Q: The target is a DUF7673 domain-containing protein from Pseudomonadota, with the sequence MQMTPRQSAAYRYLLNHALVHLTDTARAAGAILLNSYNDELPNTEFKIGRFRHFDSINRANVLTYLDWLGSAPGLYPPSSDMDKLKRAWMERGWF

The starting nanobody, numbered sequentially along the chain, is DVQLQASGGGSVQAGGSLRLSCVASQNVLPGNLSGWYRQVPGSQRERVALIFEKEKYNAGSVEGRFTISRDNAKNSIYLQMNNLKPEDSAVYYCRAFPKRSYWGQGTQVTVSS

Here is the predicted structure of the unmutated complex.
């Protein structure tokens, strides 16, 4: 994974937020991560208008993560982390 | 390349049962999100059932009637379909979601009234 320290911190923040919380913002963070990993995963479409509902911390972390995503087209989030998020989404019924 | 082969379809009377099988040519089913979709001509494929590890999901229209399961030793997933209704008639496809998604070829299920 070729993230800068700031990008790695943003990724880990979003991942933890999505794993721990059941808020709309946490679900949106999870959708962004899962969609960036495999955009055919069900119910992971991110509607850009939802970005308006992020607090400033989540907004900054999403922008930083998306910068990595756009600059690293052959790289993906770790599969082990995505498995944790998939497990959480299955338990929550969000797929 | 990964191949998913779905089988077990057929014709059955309303109220009847069928069991669909999906076998993968490689280890894309164990440990990955996978499941069954169905499609009638002219419509988009719709999600029927998903499995990931011990967790299972069923679409509301099939809840209580369909059960997804997995056999990792046989590299297979299954869909047990009970109390079939004419509206369940469709081509059923299996799918796996590792890093890249894969579709099976599909198996026809027809339910007569």
């Amino acid at each position: 994974m070729q993230m800068t320290p700031r990008q790695s911190a943003a990724y880990r923040y979003l991942l933890n937020h999505a794993l721990v919380h059941l808020t709309d913002t946490a679900r949106a963070a999870g959708a962004i991560l899962l969609n960036s990993y495999n955009d055919e995963l069900p119910n992971t479409e991110f509607k850009i208008g939802r970005f308006r509902h992020f607090d400033s911390i989540n907004r900054a972390n999403v922008l930083t993560y998306l910068d990595w995503l756009g600059s690293a087209p052959g790289l993906y989030p770790p599969s082990s982390d995505m498995d944790k998020l998939k497990r959480a989404w299955m338990e929550r019924g969000w797929f | 390349d990964v191949q998913l082969q779905a089988s077990g379809g057929g014709s059955v009377q309303a109220g009847g049962s069928l069991r669909l099988s999906c076998v993968a040519s490689q280890n894309v089913l164990p440990g990955n999100l996978s499941g069954w979709y169905r499609q009638v001509p002219g419509s988009q494929r719709e999600r029927v059932a998903l499995i990931f590890e011990k967790e299972k999901y069923n679409a509301g229209s099939v809840e209580g009637r369909f059960t997804i399961s997995r056999d990792n030793a046989k590299n297979s997933i299954y869909l047990q379909m009970n109390n079939l209704k004419p509206e369940d008639s469709a081509v059923y496809y299996c799918r796996a979601f590792p890093k890249r998604s894969y579709w099976g070829q599909g198996t026809q299920v027809t339910v007569s009234s």

Every structure and binding outcome here comes from computation, not measurement.

What does F52L do in the nanobody's CDR2?

A: It underperforms the starting design in silico. The nanobody's F52 lies against D83, K86, R87 and M90 on a target helix, and with leucine there is no reliable prediction of how the proteins meet. The smaller side chain probably cannot cover that surface as a flat ring does.

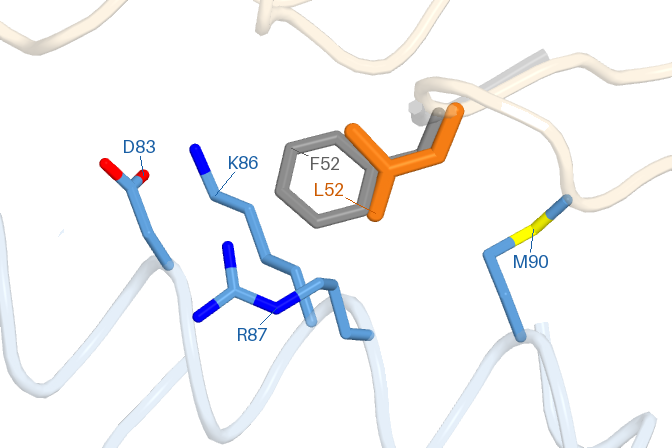
F52L beside target D83, K86, R87 and M90, with the old side chain gray, the new one orange and target residues blue. These views use one predicted model apiece and draw its polar contacts as dashes; only those that persist from model to model count as bonds in the text.

Q: What about F52K/R95P, which also alters CDR3?

A: This mutant comes out behind in the prediction, again without a dependable binding arrangement. Lysine puts a positive charge where the ring met target K86 and R87, while proline cannot make the salt bridge that R95 forms with target E40. Either could hurt, and their effects cannot be separated here.

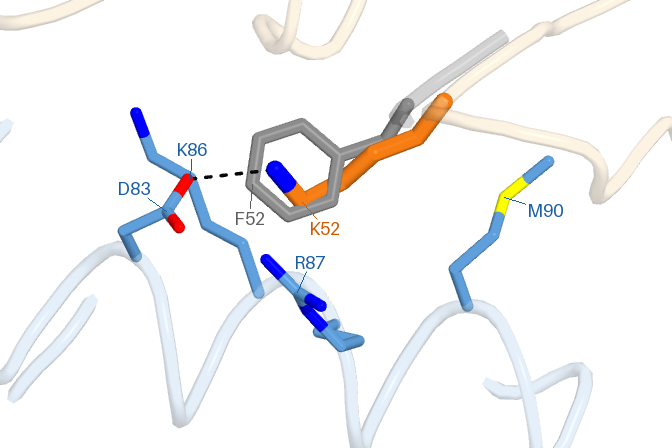
F52K with target D83, K86, R87 and M90.

Q: How does E55F fare in CDR2?

A: It is predicted to be tolerated, with no real change. The nanobody's E55 touches target M90 and E91, bringing two negative charges close together. Phenylalanine removes that pairing and also reaches target R87. However, the nanobody's F97 loses a backbone hydrogen bond to K86, its L33 leaves M90 and its K99 leaves Y37, so gains and losses may cancel.

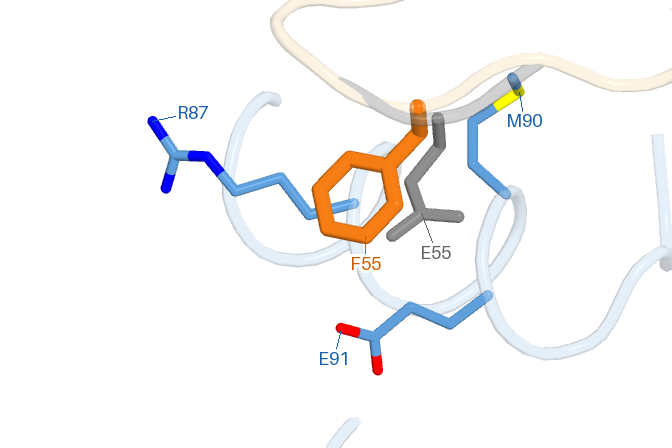
E55F with target R87, M90 and E91.

Q: And E55I?

A: It outperforms the starting design in silico and becomes the incumbent. Isoleucine contacts target R87, M90 and E91, although hydrogen bonds from the nanobody's F97 to K86 and S101 to N38 disappear. Phenylalanine also removed the charge, so shape seems to matter: a compact aliphatic group may fit better against methionine and the hydrocarbon stems of its charged neighbors.

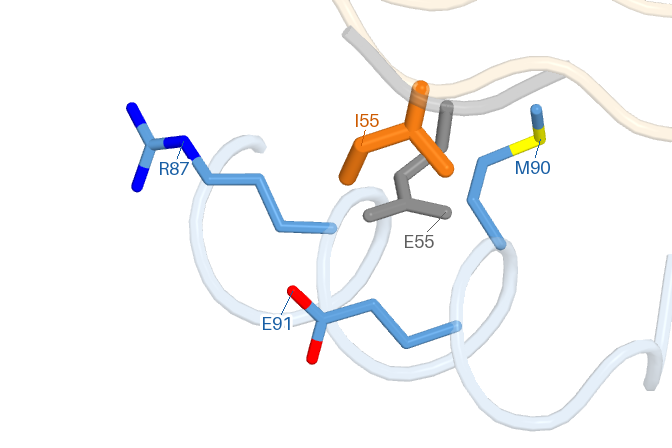
E55I with target R87, M90 and E91.

Q: What happens with F52Y?

A: The substitution is predicted to destabilize the complex. Tyrosine still rests on target K86, R87 and M90 and hydrogen-bonds to the backbone of D83, but the nanobody's P98 loses its backbone hydrogen bond to target N38. Making room for the hydroxyl may shift the nanobody enough to cost more than the new bond returns.

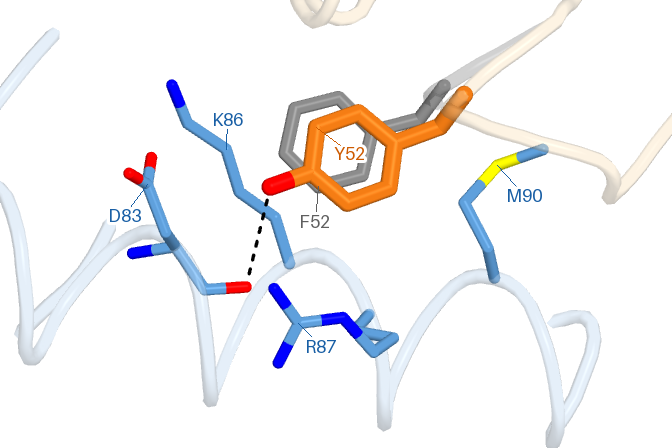
F52Y with target D83, K86, R87 and M90.

Q: What does K99R do in CDR3?

A: It comes out ahead in the prediction and is carried forward. In the incumbent, lysine touches only target Y37, whereas arginine reaches Y76 too, and engaging both rings plausibly helps. Nearby, the nanobody's S101 gains a backbone hydrogen bond to target E40, while its R95 loses the salt bridge to that residue.

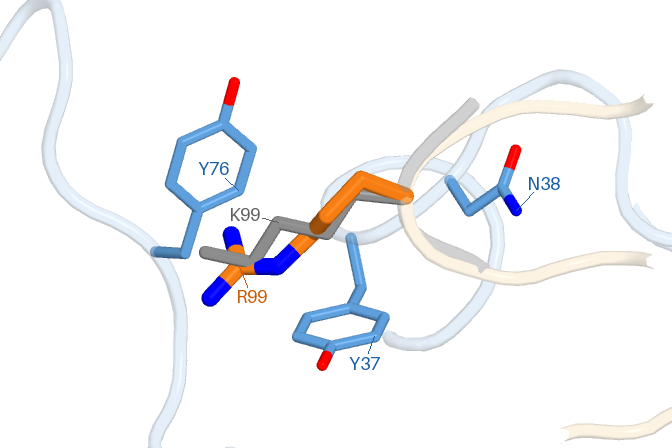
K99R with target Y37, N38 and Y76.

Q: How does the I55L/P98A mutant compare?

A: The pair is predicted to be advantageous, and both substitutions are kept. Leucine meets the same target R87, M90 and E91, and alanine retains proline's backbone hydrogen bond to target N38. The nanobody's R95 regains its salt bridge, and its S101 trades the backbone bond to E40 for a hydrogen bond to N38. A less constrained CDR3 might settle better, but this mutant alone cannot assign the credit.

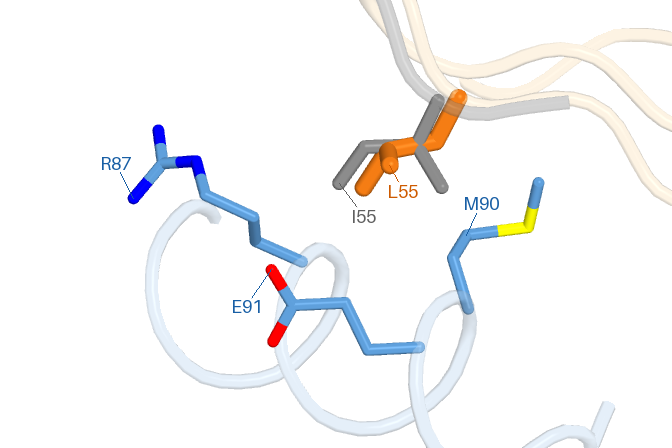
I55L with target R87, M90 and E91.

Q: What about Y57N in CDR2?

A: This one is predicted to stabilize the complex and gives a new incumbent. Tyrosine only grazes target M90, whereas asparagine sits against it and hydrogen-bonds to its backbone. The nanobody's E53 also comes into contact with target R87. Replacing a bulky, poorly engaged ring may let this loop sit more snugly.

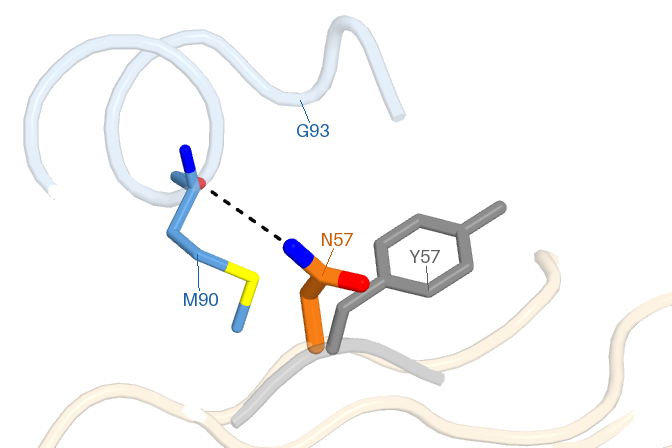
Y57N with target M90 and G93.

Q: What if L55I puts isoleucine back?

A: The mutant comes out level in the prediction, so leucine stays. Both isomers contact target R87, M90 and E91. The nanobody's E53 loses its packing against R87 but also leaves the like charge of target D83. The tie suggests that P98A supplied the earlier pair's gain, though the background has since changed.

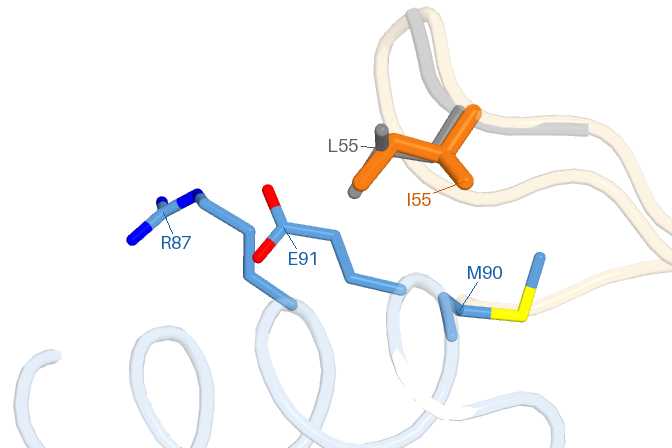
L55I with target R87, M90 and E91.

Q: How does R95I turn out?

A: It outperforms the incumbent in silico and replaces it. The salt bridge to target E40 is gone, and isoleucine makes no lasting contact with the target. Meanwhile the nanobody's F97 recovers its backbone hydrogen bond to K86, its L33 leaves P42, and its E53 draws away from D83 and R87. The benefit may be indirect, with a β-branched residue supporting the base of CDR3.

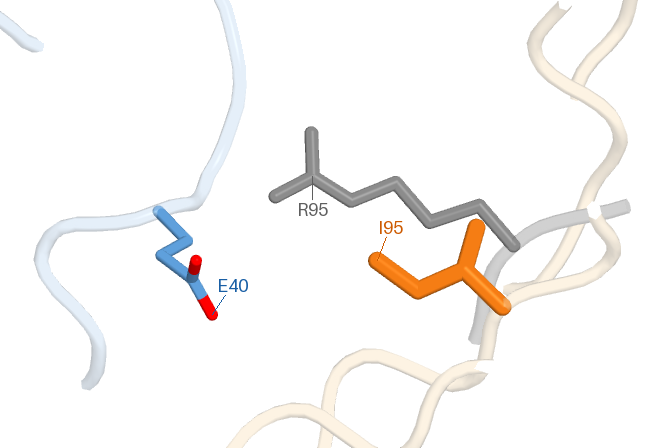
R95I with target E40.

Q: What does reversing a charge with R99E do?

A: The reversal is predicted to be tolerated without gain, and arginine remains. Glutamate lies against target Y37 and Y76 just as arginine does. Contact with both tyrosines therefore seems more important than the sign of the charge.

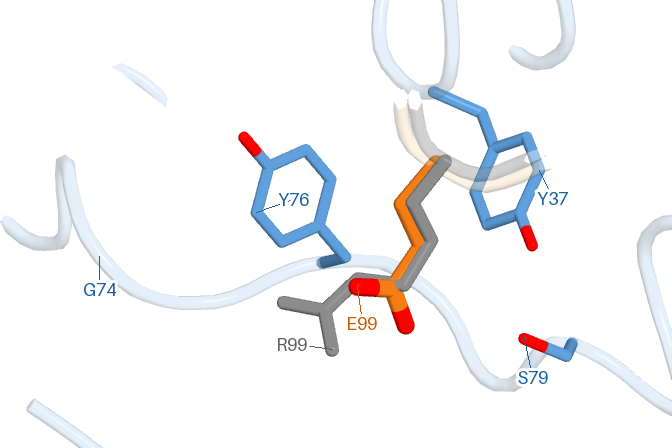
R99E with target Y37, G74, Y76 and S79.

Q: And L55P?

A: Proline is predicted to be damaging. Leucine's contacts with target R87, M90 and E91 vanish, and the nanobody's N57 loses both its packing and its hydrogen bond at M90. Proline's short reach and restricted backbone probably pull this stretch of CDR2 away from the helix.

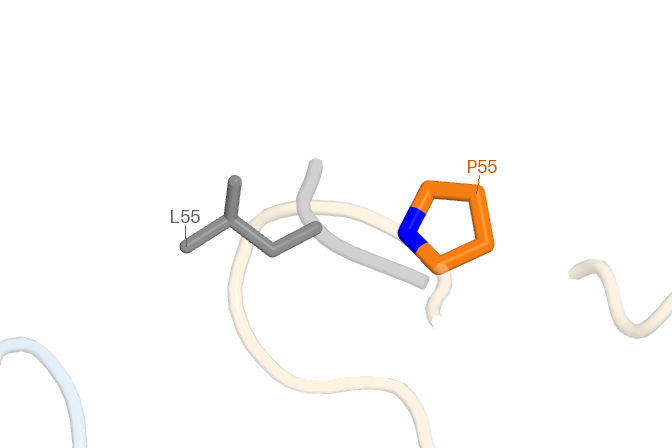
L55P, with the old binder laid onto the new pose and no target residue near enough to draw.

Q: What is the result of F97Y/A98I?

A: The double mutant underperforms in silico. Tyrosine keeps phenylalanine's contacts with target E40, L41 and P42 but lacks the backbone hydrogen bond to K86. Isoleucine preserves the backbone bond to target N38. Despite some new contacts elsewhere, the nanobody's R99 leaves Y76, its L33 leaves M90 and its S101 loses the bond to N38, suggesting that the added bulk displaces CDR3.

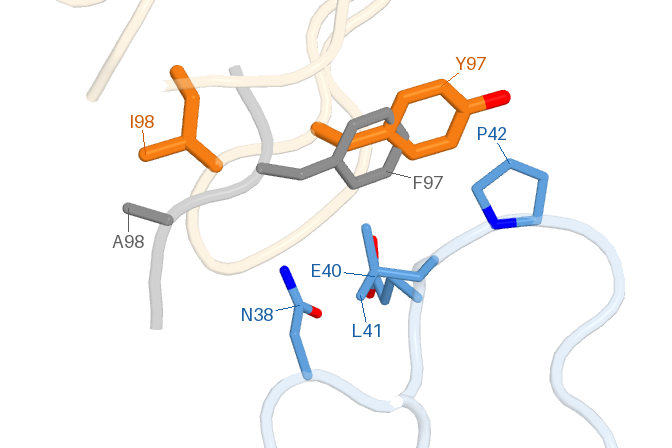
F97Y/A98I with target N38, E40, L41 and P42.

Q: And F97Y by itself?

A: It is predicted to be neutral, and the incumbent stands. Tyrosine reproduces the contacts with target E40, L41 and P42 as well as the backbone bond to K86. That points to A98I, alone or in combination with tyrosine, as the cause of the pair's setback.

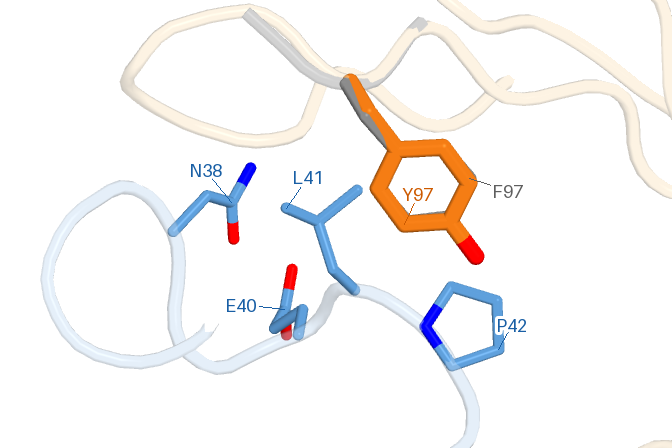
F97Y with target N38, E40, L41 and P42.

Q: How does N57R perform?

A: It roughly matches the incumbent in silico and is not adopted. Arginine keeps asparagine's interactions with target M90, adds a hydrogen bond to the backbone of E91 and touches G93. The extra contacts bring no predicted benefit, perhaps because ordering a long, flexible side chain has a cost.

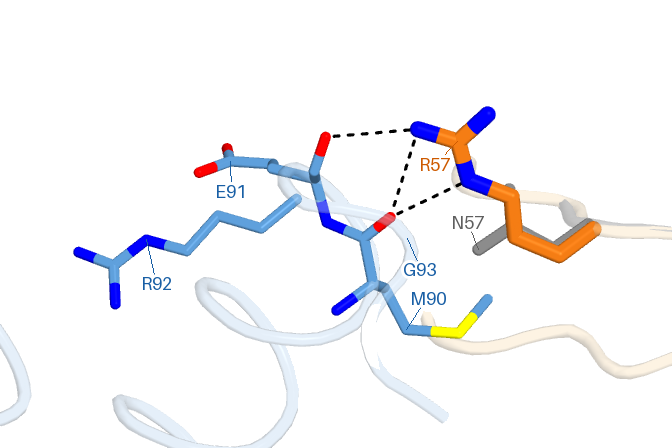
N57R with target M90, E91, R92 and G93.

Q: What about N57Q?

A: Glutamine comes out about even in the prediction, so asparagine stays. It still touches target M90 but makes no hydrogen bond to its backbone. That bond thus appears dispensable, and the gain from Y57N may owe more to removing the ring while making closer contact with M90.

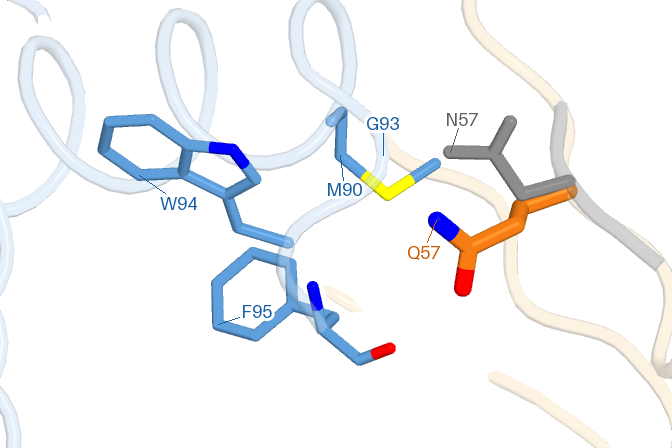
N57Q with target M90, G93, W94 and F95.

Q: Which design is best overall?

A: The one carrying E55L/Y57N/R95I/P98A/K99R, which comes out far ahead of the start in the prediction and has a confidently modelled interface. Its sequence is DVQLQASGGGSVQAGGSLRLSCVASQNVLPGNLSGWYRQVPGSQRERVALIFEKLKNNAGSVEGRFTISRDNAKNSIYLQMNNLKPEDSAVYYCIAFARRSYWGQGTQVTVSS

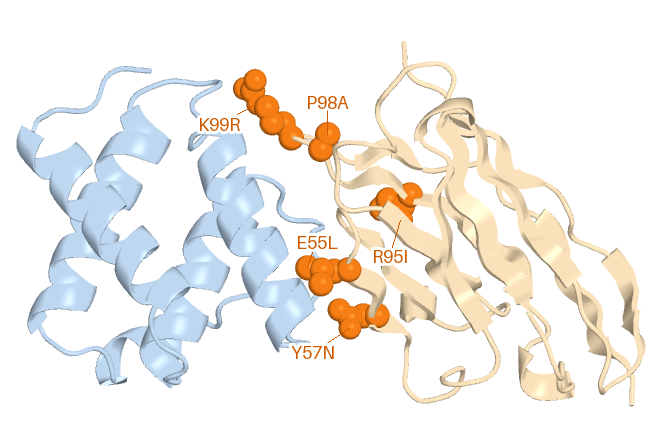
The final complex, with the target pale blue, the nanobody pale orange and side chains that differ from the start as orange spheres.

Q: What does this target want from a binder?

A: The predictions favor largely nonpolar coverage of the target helix bearing D83, K86, R87 and M90. On the nanobody, that means phenylalanine at 52, leucine or isoleucine at 55, and a nonaromatic polar residue such as asparagine, glutamine or arginine at 57. Its L33, R47 and L50 cover the patch formed by target M90 and F95, and its E53 pairs with target R87, though none of these four is varied.

In CDR3, the predictions favor phenylalanine or tyrosine at 97 against target E40, L41 and P42, and alanine at 98, whose backbone bonds to target N38. Position 99 needs a side chain that meets target Y37 and Y76, with either charge acceptable, while the nanobody's S101 hydrogen-bonds to N38 and E40. At 95, isoleucine is preferred to the salt-bridging arginine.

They argue against leucine or tyrosine at 52, the F52K/R95P combination, proline at 55 and probably a bulky branched residue at 98. Glutamate or phenylalanine at 55 and tyrosine at 57 are also less favored, and an added hydrogen bond or salt bridge is no assurance of stronger predicted binding.